Fitting a minibinder to a bacterial HD domain-containing protein

The site on this bacterial HD domain-containing protein mixes histidines and charged side chains with exposed backbone and patches of nonpolar surface. A binder has to cover the nonpolar parts while giving new partners to the polar groups it takes out of water. All structures and binding outcomes described here are computational predictions, not measurements.

Target sequence: MNNNIVTKLLYLLETKGSNIQYGNENVTQLEHALQCAELAEKNNFSKEIITAALLHDIGHLLYDGEDPIHEGKDGYHENLGADYLSTYYGEEVTRPIRAHVACKRYLSAVEDGYYEILSEASKISLEAQGGPFTKKEAEEFIKKPFMKEAVELRRIDDQAKVLNKETPNLEHFKNYLEDSLKH

The starting design is a 69-residue minibinder with four helices: SLYEQFQYFLRYFERRRAEAARASEEARRRLNSPEGLRRRDALIARLAQLVLEASRKGITQQQFAFLLQ

The predicted pose of the binder on its target:
């Protein structure tokens, strides 16, 4: 593996990620990514999960101006990002990223109050995906490899939209990205 | 235009729903049941209201797309 991919990912976050606002908040995609990575670091998650937290929304940044559906792709950021990263990162990074959207269905099924805190848009998205998991679906979901980590990534994702929060910069997280590269 | 923005998100909603229906036979039956289809129609109506509201508040299409995450 080479360090060119880490430089490219950081450049993408620094440039495109700093110019795209997250939802209706004045938090940029870069700020959201940094908050996620910091929360993962503070909670003593592995270098792979810190990397996943920083990069989980990278799929939103990969197809600037072009429609990935015209290229036969599904257009979902979690799949686009996980597929792109799978060349360079192992499943401990990519499976949490791929699953982090579906984790809303899991948490809505197993955690009292989770569904109610979702925004109206998030509830519509959740219902489009099939709604909260049934008890059986949740039990089957959490048994899959790295799904406990994906759920923790989702909890971090839900918290990382604080306006004007100070965080470490991208350079702070660079070694996690380099050290997580697969061989 | 507002119509084009709504059509974009409607396509997104329908693709997500179709993928969920392909995930299992149980999910397919649930989502395509009469109740599932009534729920779909209600959610599409709510989506239309949210897209209109976002447009009136000046929220961009890209910003609205992140709300659906």
């Amino acid at each position: 593996m080479n360090n060119n991919i880490v430089t490219k990912l950081l450049y993408l976050l620094e440039t495109k990620g700093s110019n795209i606002q997250y939802g209706n908040e004045n938090v940029t995609q870069l700020e959201h990514a940094l908050q996620c990575a910091e929360l993962a670091e503070k909670n003593n998650f592995s270098k792979e999960i810190i990397t996943a937290a920083l990069l989980h929304d990278i799929g939103h940044l990969l197809y600037d101006g072009e429609d990935p559906i015209h290229e036969g792709k599904d257009g979902y950021h979690e799949n686009l990002g996980a597929d792109y990263l799978s060349t360079y990162y192992g499943e401990e990074v990519t499976r949490p990223i791929r699953a982090h959207v579906a984790c809303k269905r899991y948490l809505s099924a197993v955690e009292d109050g989770y569904y109610e805190i979702l925004s109206e848009a998030s509830k519509i998205s959740l219902e489009a995906q099939g709604g909260p998991f049934t008890k059986k679906e949740a039990e089957e979901f959490i048994k899959k490899p790295f799904m406990k980590e994906a759920v923790e990534l989702r909890r971090i994702d839900d918290q990382a939209k604080v306006l004007n929060k100070e965080t470490p910069n991208l350079e702070h997280f660079k070694n996690y990205l380099e050290d997580s590269l697969k061989h | 235009s507002l119509y084009e923005q709504f059509q974009y998100f409607l396509r997104y909603f329908e693709r997500r729903r179709a993928e969920a229906a392909r995930a299992s036979e149980e999910a397919r039956r649930r989502l395509n049941s009469p109740e599932g289809l009534r729920r779909r129609d209600a959610l599409i109506a709510r989506l239309a209201q949210l897209v209109l509201e976002a447009s009136r508040k000046g929220i961009t299409q890209q910003q609205f797309a992140f709300l659906l995450q």

1. The first substitution is A65E, in binder helix 4, where the alanine makes no lasting contact with the target. Predicted binding improves relative to the starting design, and Glu65 is carried forward. The glutamate finds no steady partner either, so its own contacts do not explain the gain. Nearby, binder Gln63 gains a hydrogen bond to the backbone of target Gly23, and the backbone of binder Leu68 gains one to target Lys104, which suggests that the helix settles better.

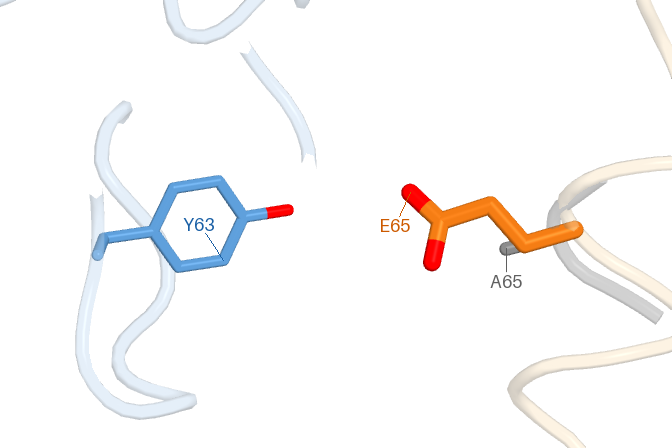
A65E is shown near target Tyr63, with the old side chain in gray, the new one in orange and the target in blue. Each close-up shows one of several predicted models, with close polar atoms joined by dashes; the description keeps to bonds found in a majority of the models.

2. F66R replaces a helix 4 phenylalanine that lies against target Ile20, Gln21, Tyr22, Gln29 and His60. With this substitution, binding would probably be improved over the best design so far, so it is kept. Arg66 rests against target Tyr22, Gly23 and Gln29 and forms a salt bridge with Asp57. Its long chain likely preserves some of the packing while answering a negative charge that phenylalanine cannot pair with.

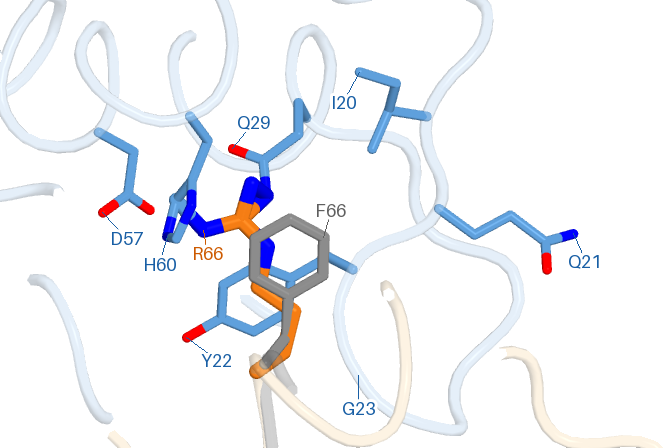
F66R is shown among target Ile20, Gln21, Tyr22, Gly23, Gln29, Asp57 and His60.

3. E65F changes the helix 4 glutamate, which now just grazes target His60. This design is predicted to underperform the best so far, and Glu65 stays. Phe65 does pack against His60, but binder Leu67 loses contact with target Gly23. The ring may make its new contact at the expense of how the rest of the helix sits.

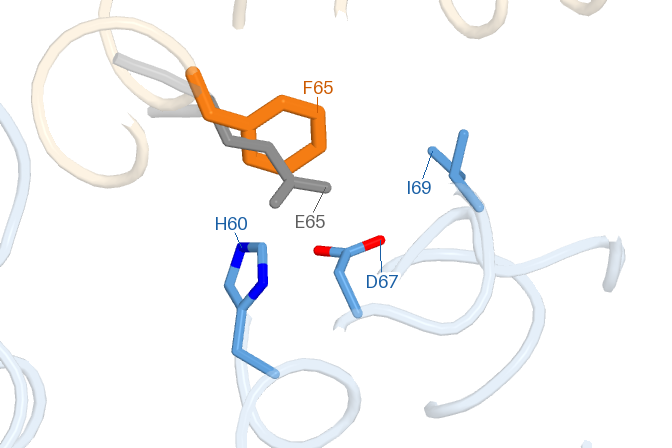
E65F is shown with target His60, Asp67 and Ile69.

4. A20V alters a helix 1 alanine that sits against target Gln129. In the model, this looks like a large step backward, and Ala20 is retained. Valine still touches Gln129, while the backbone of binder Leu67 loses its hydrogen bond to target Ser119. Valine branches close to the backbone and suits helices less well than alanine, so it may crowd a close approach and shift the binder.

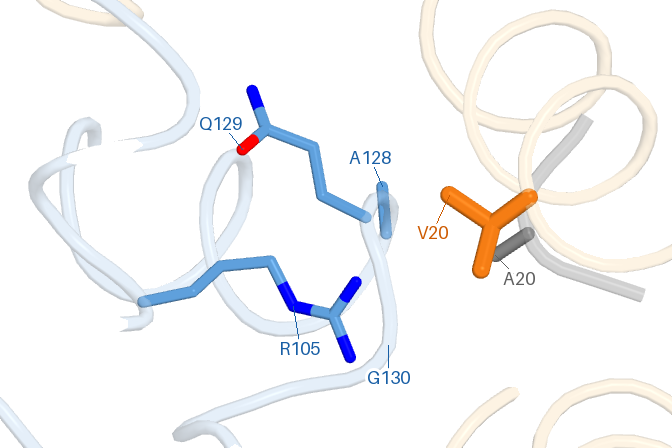
A20V is shown with target Arg105, Ala128, Gln129 and Gly130.

5. I59R falls in the loop before helix 4, where the isoleucine leans on target Asn24. According to the structural model, it greatly decreases binding, and it is dropped. Arg59 has no stable contact with the target, and binder Gln63 loses both its packing and its hydrogen bond to target Gly23. A compact nonpolar residue here probably helps position the start of helix 4 in a way that a flexible, charged one does not.

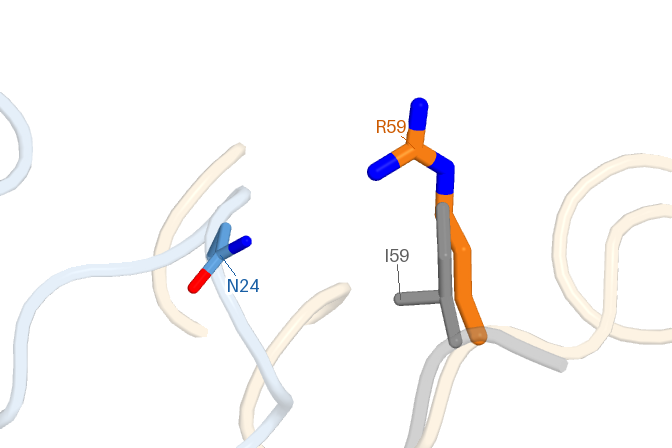
I59R is shown beside target Asn24.

6. L67W replaces a helix 4 leucine that touches target Gly23 and Asn24 and hydrogen-bonds through its backbone to target Ser119 and Ser122. After this substitution, the binder is expected to hold on far more loosely than the best design so far, so Leu67 stays. Trp67 reaches target Gly23, Asn24 and Ala121, but those backbone bonds disappear. So do the bonds from binder Gln63 to target Gly23 and from binder Leu68 to target Lys104. The bulky indole seems to push the helix away from its polar partners.

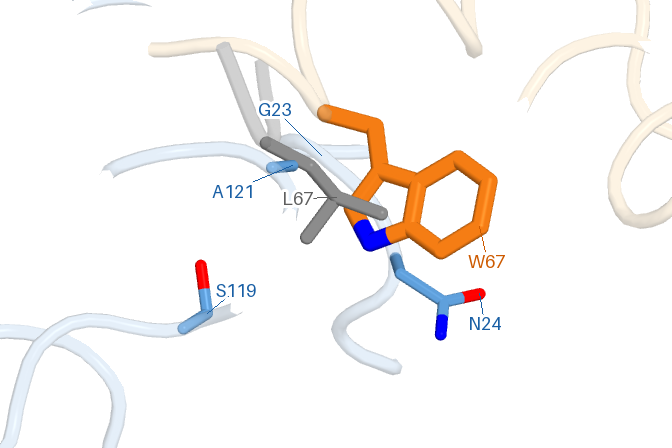
L67W is shown with target Gly23, Asn24, Ser119 and Ala121.

7. R17W changes a helix 1 arginine that only brushes target Ala128. The computed binding improves relative to the best design so far, and Trp17 is carried forward. It packs against Ala128, and the backbones of the two residues share a hydrogen bond. Binder Arg15 also gains a bond to the backbone of target Lys73, while binder Tyr8 and Leu47 meet target Asp67 and Ile124, respectively. The flat ring plausibly covers the small nonpolar alanine better and steadies helix 1.

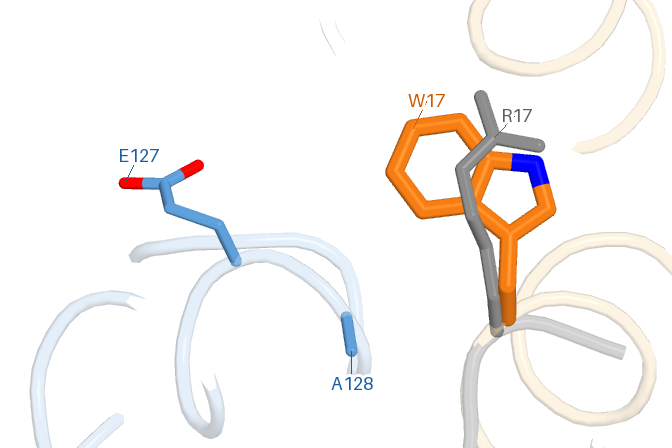
R17W is shown with target Glu127 and Ala128.

8. Y12N replaces a helix 1 tyrosine that rests on target Tyr76. Binding would probably be about the same, and Tyr12 remains. Asn12 hardly reaches Tyr76, and the contacts that binder Arg15 and Leu47 have just gained are lost, while binder Arg66 picks up target Gln29. The aromatic contact appears dispensable, perhaps because binder Arg16 also covers Tyr76.

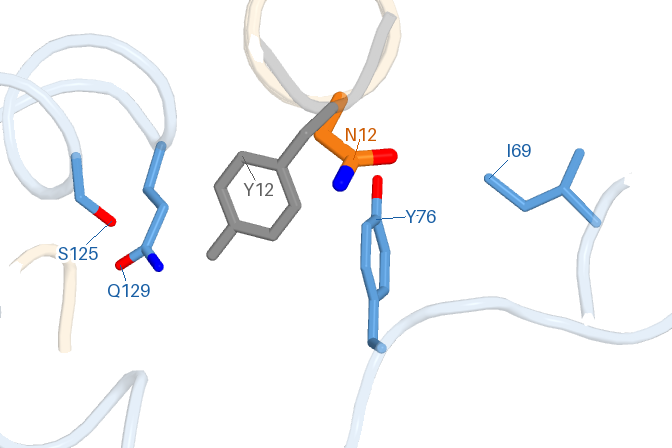
Y12N is shown with target Ile69, Tyr76, Ser125 and Gln129.

9. R15M alters a helix 1 arginine that lies along target Ile69 and hydrogen-bonds to the backbone of target Lys73. The design is predicted to roughly match the best so far and is not adopted. Met15 keeps the Ile69 contact and bonds through its backbone to target Tyr76, while binder Arg11 gains bonds to the backbones of target Ile69 and His70. A long side chain seems sufficient without the charge, although these new bonds may be compensating.

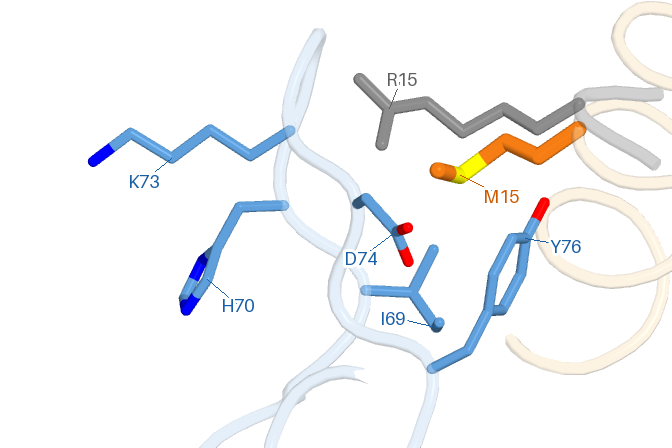
R15M is shown with target Ile69, His70, Lys73, Asp74 and Tyr76.

10. R11K changes a helix 1 arginine that forms a salt bridge with target Asp67 and touches Ile69. The prediction looks like a wash, and Arg11 stays. Lys11 keeps the charge but makes no persistent contact with the target. The salt bridge probably adds little overall, as is common when water can satisfy both charges nearly as well.

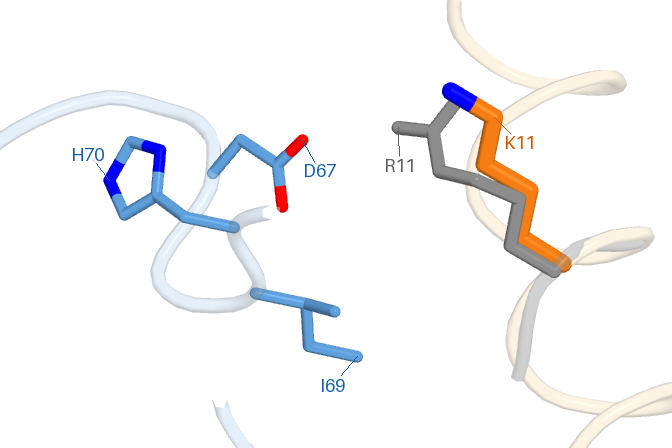
R11K is shown with target Asp67, Ile69 and His70.

11. F64L replaces a helix 4 phenylalanine in contact with target Ala121. According to the structural model, this decreases binding, so Phe64 is retained. Leu64 no longer holds a target contact, and binder Leu47 and Glu65 come away from target Ile124 and His60, respectively. Both side chains are nonpolar, so the difference likely lies in the reach and shape of the ring.

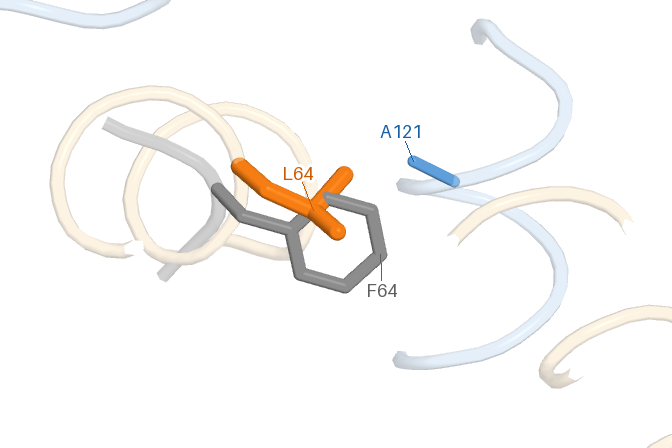
F64L is shown beside target Ala121.

12. L67E returns to the helix 4 leucine, whose contacts at this stage are its backbone hydrogen bonds to target Ser119 and Ser122. The binder is expected to hold on about as tightly as the best design so far, which keeps Leu67. Glu67 preserves the bond to Ser122, though not the one to Ser119. Taken with the tryptophan result, this suggests that the position tolerates a change in polarity as long as the backbone can still pair with Ser122.

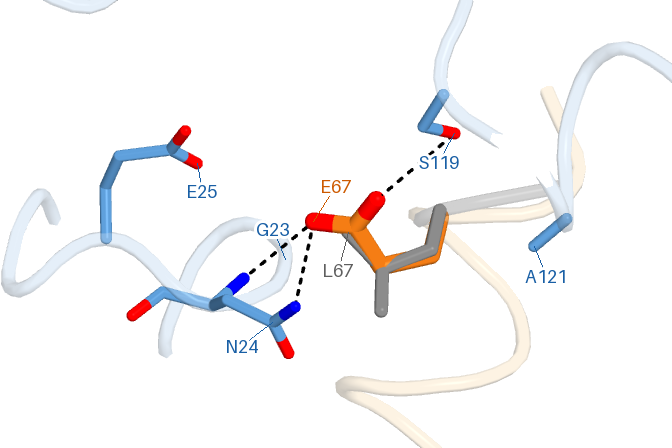
L67E is shown with target Gly23, Asn24, Glu25, Ser119 and Ala121.

13. I59V shortens the loop isoleucine that leans on target Asn24. Predicted binding is essentially unchanged, and Ile59 stays. Val59 only skims Asn24, but binder Leu67 now touches that residue, and binder Gln63 keeps its hold on target Gly23. Unlike arginine, valine is branched and nonpolar, which may be enough to support the loop.

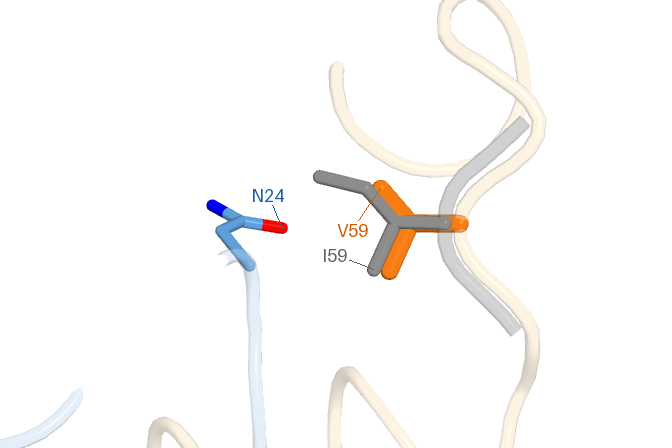
I59V is shown beside target Asn24.

14. F13A changes a helix 1 phenylalanine that lies across target Ile124 and Ala128. Binding would probably be compromised, so Phe13 is kept. Ala13 loses Ile124 and makes only marginal contact with Ala128. Binder Trp17 and Arg30 find new target contacts while others lapse, but the likeliest cause is that a methyl group leaves this nonpolar patch poorly covered.

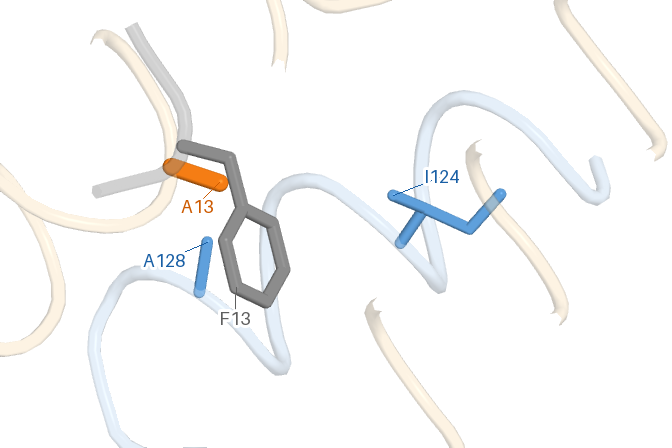
F13A is shown with target Ile124 and Ala128.

15. E19F replaces a helix 1 glutamate in glancing contact with target Tyr76. In the model it looks like a step backward, and Glu19 remains. Phe19 engages Tyr76 no better, binder Tyr12 comes off that residue, and binder Gln63 loses its contact with target Gln21 and its bond to Gly23. New contacts from binder Thr60, Gln63 and Arg66 suggest that the binder shifts, apparently without finding a place to bury the ring.

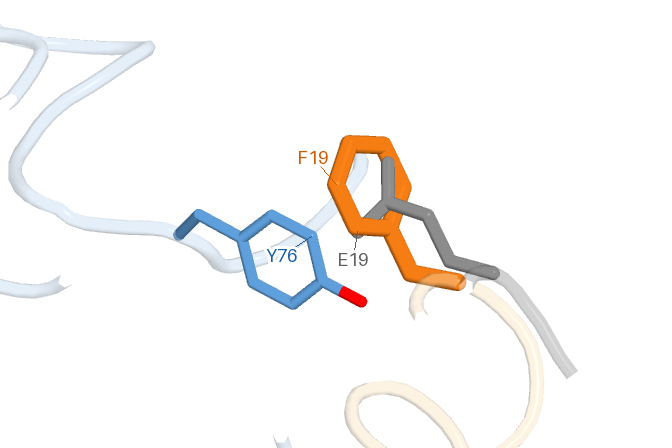
E19F is shown beside target Tyr76.

The best design overall combines A65E, F66R and R17W. It is predicted to bind far better than the starting design, and its interface is modelled with confidence.

Final sequence: SLYEQFQYFLRYFERRWAEAARASEEARRRLNSPEGLRRRDALIARLAQLVLEASRKGITQQQFERLLQ

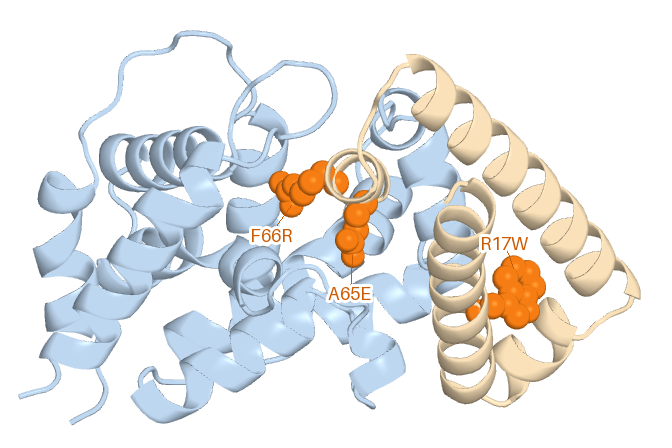
The final complex is shown with the target in pale blue, the binder in pale orange and the substituted side chains Trp17, Glu65 and Arg66 as orange spheres.

The predictions favor a binder that brings positive charge to the target's cluster of histidines and aspartates. In the final model, binder Arg66 forms salt bridges with target Asp57 and Asp157 and hydrogen-bonds to Tyr22 and His60. Around it, helix 4 is held by hydrogen bonds from binder Gln63 to target Gly23, from the Leu67 backbone to target Ser122, and from the Leu68 backbone to target Lys104 and Ser125. Glutamate is preferred to alanine or phenylalanine at binder position 65, possibly for indirect reasons.

Along the target helix bearing Ala121, Ile124 and Ala128, the predictions favor aromatic cover from binder Phe13, Trp17 and Phe64. They also favor a small residue at binder position 20 and a branched nonpolar one at 59. Binder positions 11, 12 and 15 each tolerate the substitution tried, and 67 accepts leucine or glutamate. The changes to avoid in the binder are shrinking the rings at 13 or 64, adding bulk at 20 or 67, putting arginine at 59, and placing phenylalanine at 19 or 65.